Mutations in a nanobody designed against a Bacteroidota thiamine biosynthesis protein

Target, a thiamine biosynthesis protein from Bacteroidota: MITVNVNNQNHFFSQPVGLLELLEHLDVENSGIAVAINNQVISKTLWSETVLENGSQVLIIQAAQGG

Starting nanobody (the binder, numbered sequentially): QVQLVETGGGLVQPGGSLRLSCTASGFTLRDANSRWVRQAPGKGLEWLSGIGAKSGIETYADSVKGRFTISRDNAKNTLYLQMNSLQPDDTAVYFCAATITRRGLGSPSERRTRYWGQGTQVTVSS

Computed backbone of the complex, before any changes:
């Protein structure tokens, strides 16, 4: 069981999870977002290789939404 | 043709338990990331728990960790939520939802298809 904080909310996973699968779990669209892990922005080209560790701090940033 | 149908809601006393079921038709749940979401009266949607399509990795929100358990029976094409230690603030309409993610040929972006059930009411009251 690992804990991942996503946008200041803890999420508990039964085993280590990749970043892409995290986004699918949370139903977050890959387009129009940026992702930072532990205060480091992760290039989209690295998302498929990125695995979240226990205690990871994930920030999902939506691209500008008008209005 | 595609459908998710929640069942198992009802009235329960504080401290009680319920098991919700969500049966899919028109697609295979094993191919989808599935989740439970709830909406309390006058509130927005709250994500509770999910289960990964192929990986089967379970995830839980802090509010339900240790009390709720998600599971999936692929043979019955059914998603479950076992809810224990229910309290009045768990009163809500509970929805199951599923998302199939596909990458298009010749496209750099993912395509996601989302399915939602109609919801089942859970009321926790003495």
């Amino acid at each position: 069981m690992i804990t991942v904080n996503v946008n200041n909310q803890n999420h508990f996973f039964s085993q280590p999870v990749g970043l892409l699968e995290l986004l699918e779990h949370l139903d977050v669209e890959n387009s129009g977002i940026a992702v930072a892990i532990n205060n480091q922005v992760i290039s989209k080209t690295l998302w498929s290789e990125t695995v979240l560790e226990n205690g990871s701090q994930v920030l999902i940033i939506q691209a500008a939404q008008g209005g | 043709q595609v459908q998710l149908v929640e069942t198992g809601g009802g009235l329960v006393q504080p401290g009680g338990s319920l098991r919700l079921s969500c049966t899919a038709s028109g697609f295979t749940l094993r191919d989808a990331n599935s989740r439970w979401v709830r909406q309390a009266p006058g509130k927005g949607l709250e994500w509770l728990s999910g289960i990964g399509a192929k990986s089967g990795i379970e995830t839980y929100a802090d509010s339900v960790k240790g009390r709720f358990t998600i599971s999936r029976d692929n043979a019955k094409n059914t998603l479950y939520l076992q809810m224990n230690s229910l309290q009045p603030d768990d009163t809500a309409v509970y929805f199951c939802a599923a998302t199939i993610t596909r990458r298009g040929l010749g496209s750099p972006s993912e395509r996601r298809t989302r399915y939602w059930g109609q919801g089942t009411q859970v009321t926790v009251s003495s």

Every structure and outcome described here was predicted by a model, and none was measured.

The first design introduced p.Asn33Tyr in the binder's CDR1 and p.Arg112Tyr in CDR3. Asn33 had hydrogen-bonded to target Glu24, while Arg112 had lain against that glutamate and bonded to target Asn30 and the Leu23 and Val28 backbone. The pair was expected to hurt greatly, and the starting sequence remained the baseline. No reliable complex emerged, possibly because tyrosine could not reproduce arginine's spread of hydrogen bonds.

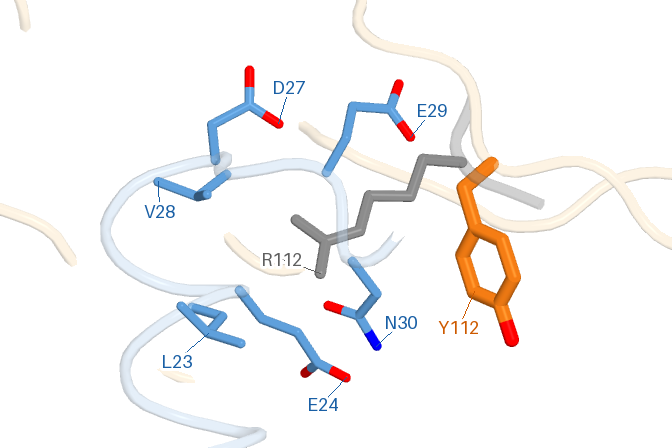
The p.Arg112Tyr mutation, overlaid on the earlier pose near target Leu23, Glu24, Val28 and Asn30, with the old side chain gray, the new orange and the target blue. Each close-up shows one of several predicted models, with close polar atoms joined by dashes; the description keeps to bonds found in a majority of the models.

The second design combined p.Asn33Leu with p.Arg103Tyr in CDR3. Asn33 had bonded to target Glu24, and Arg103 had only grazed target Leu20. These mutations were expected to help, and both entered the baseline. Leu33 rested on target Glu24 and His25, and Tyr103 on Leu20, suggesting that better packing along this helix mattered. Binder Arg35 traded its salt bridge with target Asp27 for a bond to the Glu24 backbone.

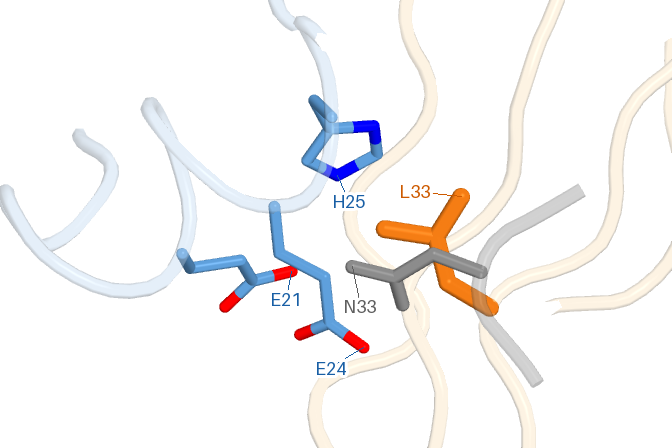
The p.Asn33Leu mutation beside target Glu21, Glu24 and His25.

Next came p.Ser55Thr in CDR2 and p.Glu110Asn in CDR3. Ser55 had hydrogen-bonded to target Glu21, and Glu110 had touched target Asn30 and the like-charged Glu29. Little difference was expected, so neither was kept. Thr55 added packing on Glu21, and Asn110 bonded to Glu29 and Asn30. These apparently favorable contacts did not explain the lack of gain.

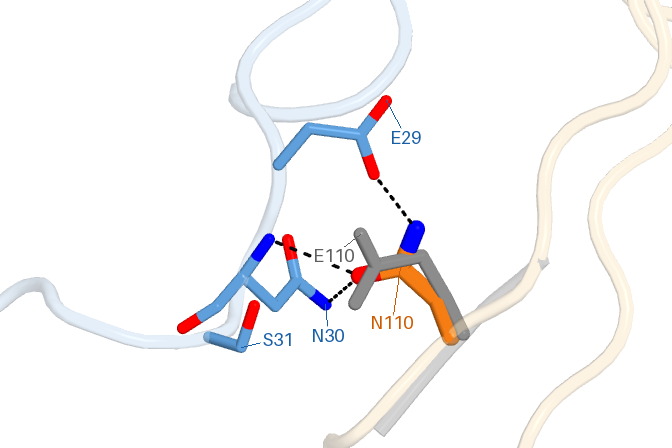
The p.Glu110Asn mutation beside target Glu29, Asn30 and Ser31.

In the fourth design, p.Leu33Lys replaced the leucine lying on target Glu24 and His25, and p.Ser55Gly removed the hydroxyl bonded to target Glu21. This was expected to hurt severely. The binder could not be placed with confidence despite the acidic residues available to lysine, perhaps owing to lost packing or a looser CDR2.

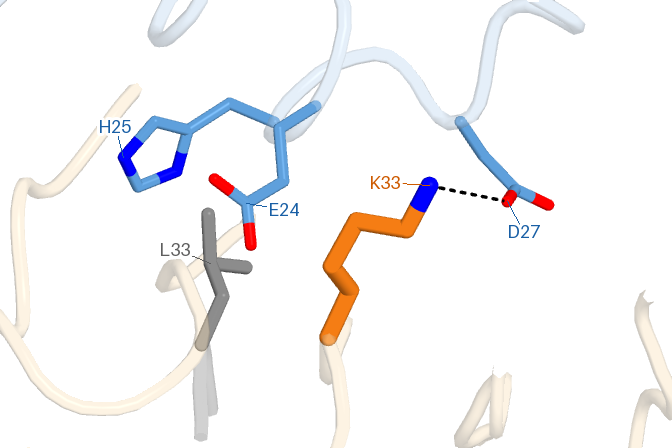
The p.Leu33Lys mutation near target Glu24, His25 and Asp27.

Two CDR2 mutations followed, p.Ile51Val and p.Ile57Ala. Ile51 had scarcely reached target His25, whereas Ile57 had covered target Phe13, Gln15 and Val17. Together they were expected to hurt greatly. Val51 stayed peripheral, but Ala57 retained only Gln15, making the uncovered hydrophobic patch the likelier cause.

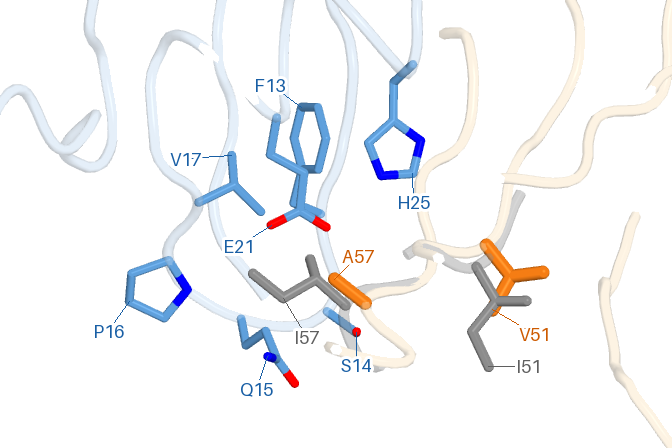
The p.Ile57Ala and p.Ile51Val mutations with target Phe13, Gln15, Val17 and His25.

The sixth design paired p.Ile51Thr, at the edge of target His25, with p.Tyr103Trp, where tyrosine had rested on target Leu20. The combination was expected to hurt. Thr51 remained marginal and Trp103 reached Leu20 and target Asn30, but binder Pro108 lost its contacts with target Asn30, Lys44 and Trp47. The larger ring may have displaced CDR3.

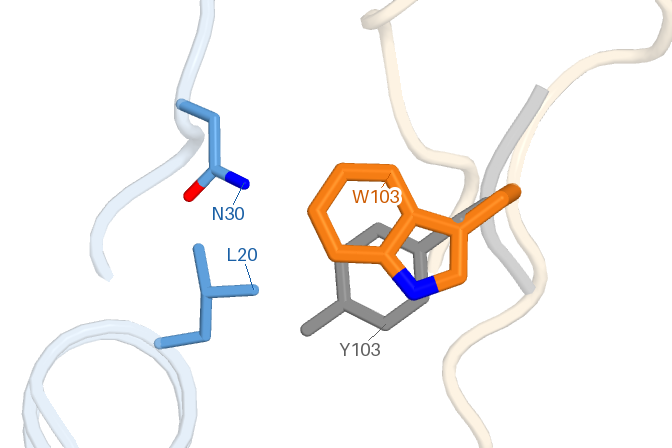
The p.Tyr103Trp mutation with target Leu20 and Asn30.

Lysines were introduced by p.Glu110Lys and p.Arg112Lys. Glu110 had adjoined target Glu29 and Asn30, and Arg112 had contacted target Glu24, Asn30 and the Val28 backbone. The exchange was expected to hurt. Lys110 and Lys112 formed salt bridges with target Glu24 and Asp27, respectively, yet the earlier hydrogen bonds and the binder's Pro108 contacts disappeared. Charge pairing apparently could not replace a well-seated loop.

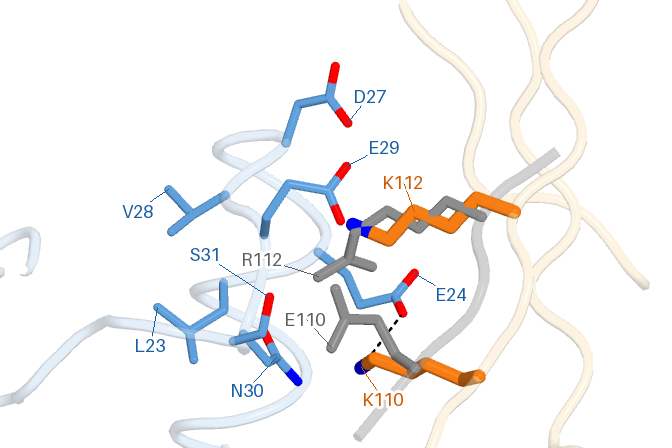
The p.Arg112Lys and p.Glu110Lys mutations near target Glu24, Asp27, Glu29 and Asn30.

The eighth design carried p.Tyr103Met and p.Arg112Ser, removing the ring on target Leu20 and the arginine spanning target Glu24, Val28 and Asn30. These changes were expected to hurt badly. No dependable binding arrangement was predicted, plausibly because serine was too short to reach arginine's partners.

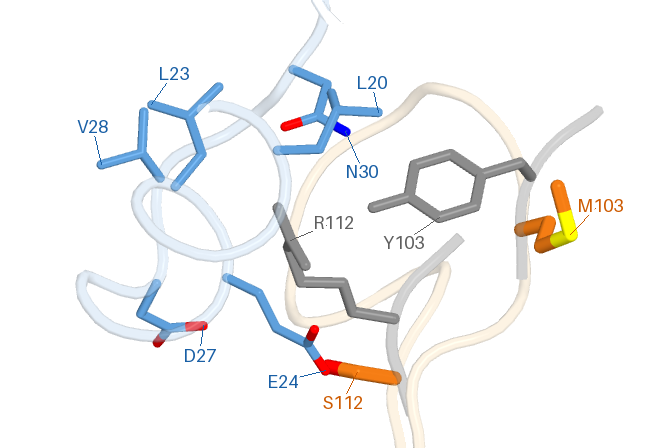
The p.Arg112Ser and p.Tyr103Met mutations near target Leu20, Glu24, Val28 and Asn30.

Two charges were reversed by p.Glu58Lys and p.Arg112Glu. Glu58 in CDR2 had bonded through its backbone to target Ser14, and Arg112 had bonded to target Val28 and Asn30. The reversals were expected to hurt greatly, and the binder's placement became uncertain. Repulsion between Glu112 and target Glu24, Asp27 and Glu29 was a reasonable explanation.

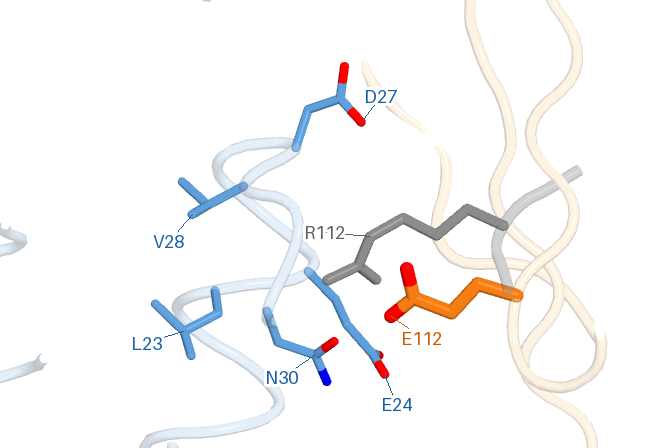
The p.Arg112Glu mutation near target Glu24, Asp27, Val28 and Asn30.

In the tenth design, p.Tyr103Arg replaced the tyrosine on target Leu20, and p.Glu110Pro the glutamate against target Glu29 and Asn30. The pair was expected to hurt. Arg103 hardly met Leu20, Pro110 touched Asn30 without a hydrogen bond, and binder Pro108 lost its contacts. Either the missing ring or proline's rigidity could have unsettled CDR3.

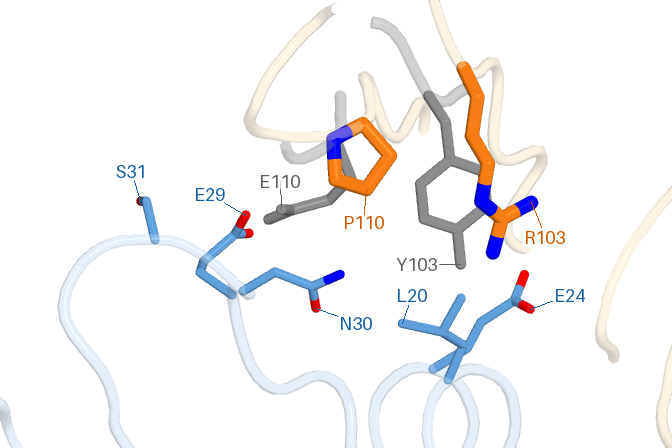
The p.Glu110Pro and p.Tyr103Arg mutations with target Leu20, Glu29 and Asn30.

The next design altered CDR2 with p.Gly52Asp and p.Ile57Thr. Gly52 had skimmed target Glu21 and His25, and Ile57 had covered target Phe13, Gln15 and Val17. The mutations were expected to hurt severely, and no credible complex was obtained. An acid near Glu21 and a smaller, polar residue on the hydrophobic patch may both have contributed.

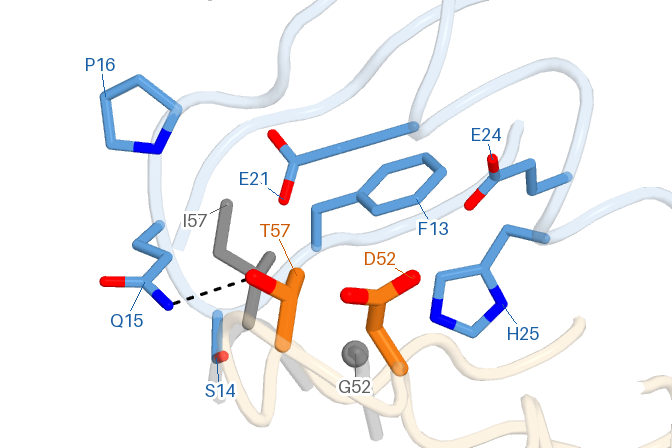
The p.Ile57Thr and p.Gly52Asp mutations near target Phe13, Gln15, Glu21 and His25.

The twelfth design joined p.Thr59Ala in CDR2 to p.Glu110Asn. Thr59 had bonded to the target Phe12 backbone and lain against Phe13 and His25, while Glu110 had adjoined target Glu29 and Asn30. Expected to help greatly, this pair became part of the baseline. Ala59 kept the packing without the bond, Asn110 rested on Asn30, and binder Arg35 regained its salt bridge with target Asp27. A closer fit at 59 and relief of repulsion at 110 were both plausible. The neutral third design, which also had Asn110, pointed toward Ala59 without isolating it.

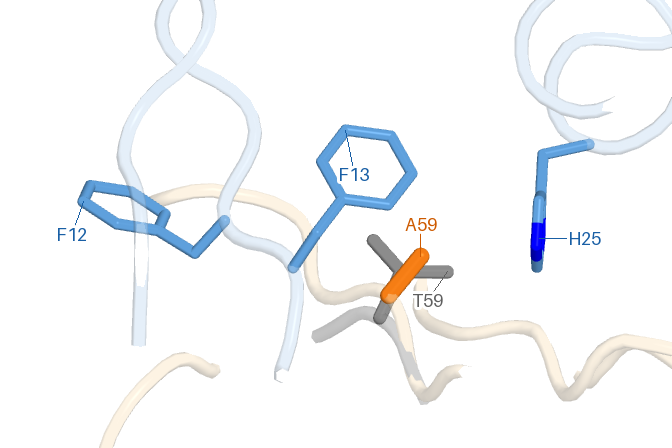
The p.Thr59Ala mutation beside target Phe12, Phe13 and His25.

Two CDR3 arginines were then replaced through p.Arg112Leu and p.Arg114His. Arg112 had engaged target Glu24, Val28 and Asn30, and Arg114 had formed salt bridges with target Asp27 and Glu29. Their replacement was expected to hurt greatly. The prediction settled on no trustworthy pose, probably because this acidic stretch had lost two positive partners.

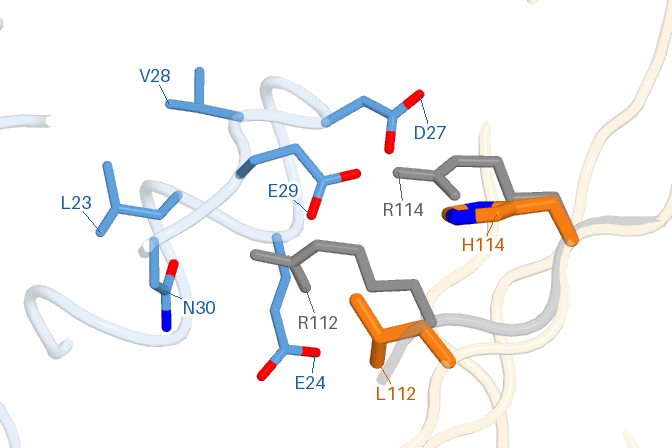
The p.Arg112Leu and p.Arg114His mutations, overlaid on the earlier pose near target Glu24, Asp27 and Glu29.

The fourteenth design combined p.Gly52Leu and p.Ile57Ala. Gly52 had made only glancing contact with target Glu21 and His25, while Ile57 had sat on target Phe13, Gln15 and Val17. This was expected to hurt badly. Leu52 reached Phe13, Val17, Glu21 and His25, but Ala57 held only Gln15, and binder Arg35 lost target Asp27. Covering the patch from another position seemingly could not substitute for Ile57.

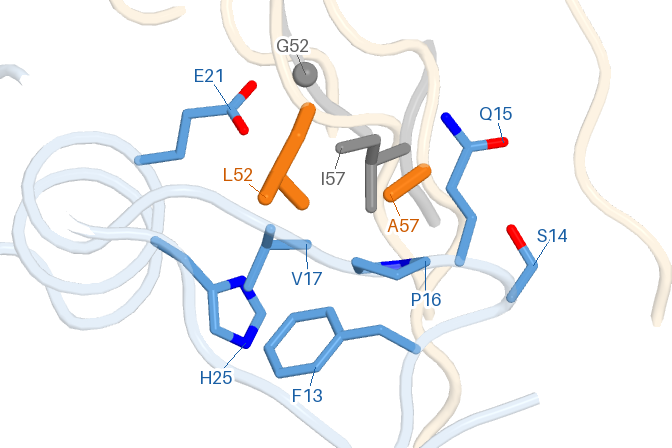
The p.Ile57Ala and p.Gly52Leu mutations with target Phe13, Gln15, Val17, Glu21 and His25.

With p.Gly52Asp and p.Arg112Lys, the next design changed the glycine near target Glu21 and His25 and the arginine contacting target Glu24, Val28 and Asn30. The two were expected to hurt severely. Neither new side chain made firm contact, and binder Ser55 lost its bond to Glu21. Repulsion from Asp52 and lysine's more limited hydrogen bonding were possible causes.

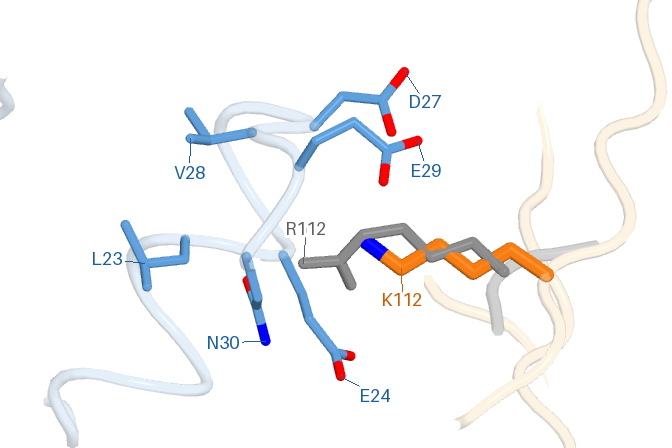
The p.Arg112Lys mutation near target Glu24, Val28 and Asn30.

The sixteenth design carried p.Ser55Thr and p.Thr99Ala. Ser55 had bonded to target Glu21, and Thr99 in CDR3 had made no consistent target contact. The mutations were expected to help and were carried into the baseline. Thr55 kept the bond and, with binder Ile57, packed against Glu21, while binder Arg112 exchanged its bond to target Asn30 for a salt bridge with Asp27. The added methyl may have improved the fit, but Thr55 had also appeared in the neutral third design, and Ala99, still without a target partner, could have acted indirectly.

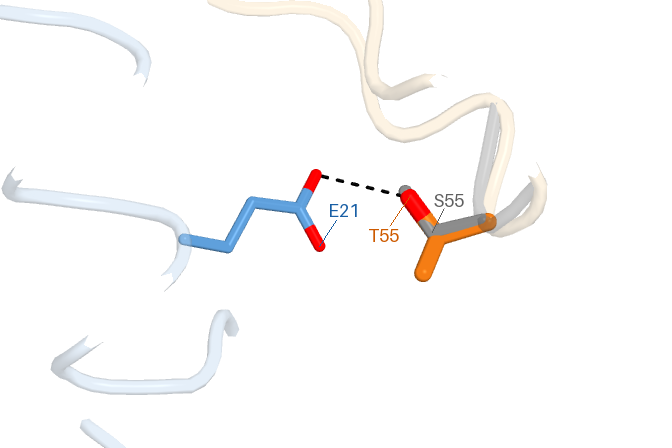
The p.Ser55Thr mutation beside target Glu21.

In the seventeenth design, p.Tyr103Arg accompanied p.Arg112Lys. Tyr103 had lain on target Leu20 and bonded to Glu24, and Arg112 had engaged target Glu24, Asp27 and Val28. The changes were expected to hurt. Arg103 found no stable partner, Lys112 merely brushed Glu24, and neighboring CDR3 contacts fell away, suggesting that positive charge alone could not hold the loop.

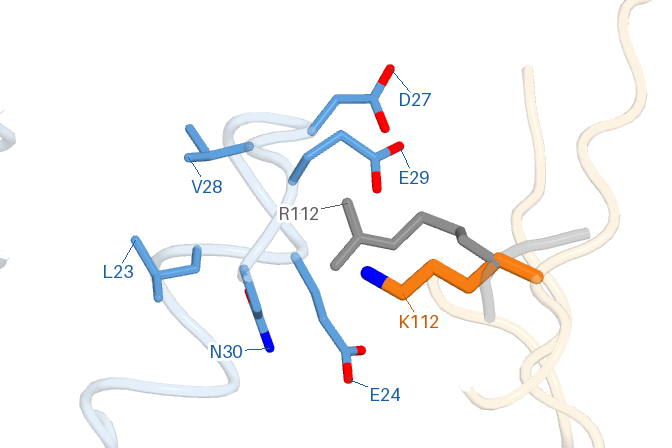
The p.Arg112Lys mutation near target Glu24, Asp27 and Val28.

The best design overall was the sixteenth, whose accumulated mutations were expected to help greatly relative to the start and gave a confidently predicted interface. They were p.Asn33Leu, p.Ser55Thr, p.Thr59Ala, p.Thr99Ala, p.Arg103Tyr and p.Glu110Asn.

Final sequence: QVQLVETGGGLVQPGGSLRLSCTASGFTLRDALSRWVRQAPGKGLEWLSGIGAKTGIEAYADSVKGRFTISRDNAKNTLYLQMNSLQPDDTAVYFCAAAITRYGLGSPSNRRTRYWGQGTQVTVSS

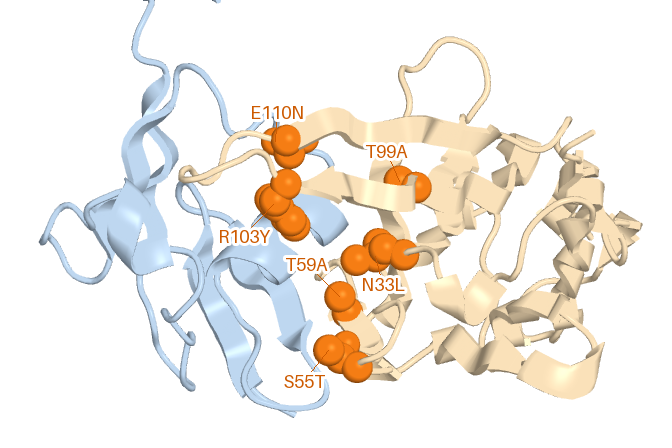
The final complex, with the target pale blue, the binder pale orange and the mutated side chains as orange spheres.

Because mutations came in pairs, preferences at single positions remained inferences. The predictions favored a binder with hydrophobic Ile57 over target Phe13 and Val17, a small residue at 59, and backbone bonds from positions 58 and 60 to target Ser14 and Phe12. Along the target helix, they favored leucine at binder position 33, threonine at 55 and tyrosine at 103. The target's acidic stretch from Glu24 to Glu29 was best met by binder arginines at 35, 112 and 114, with neutral Asn110 beside target Asn30. The predictions disfavored designs that shrank Ile57, put aspartate or leucine in place of Gly52, or exchanged Tyr103, as well as every design that replaced Arg112, even with lysine.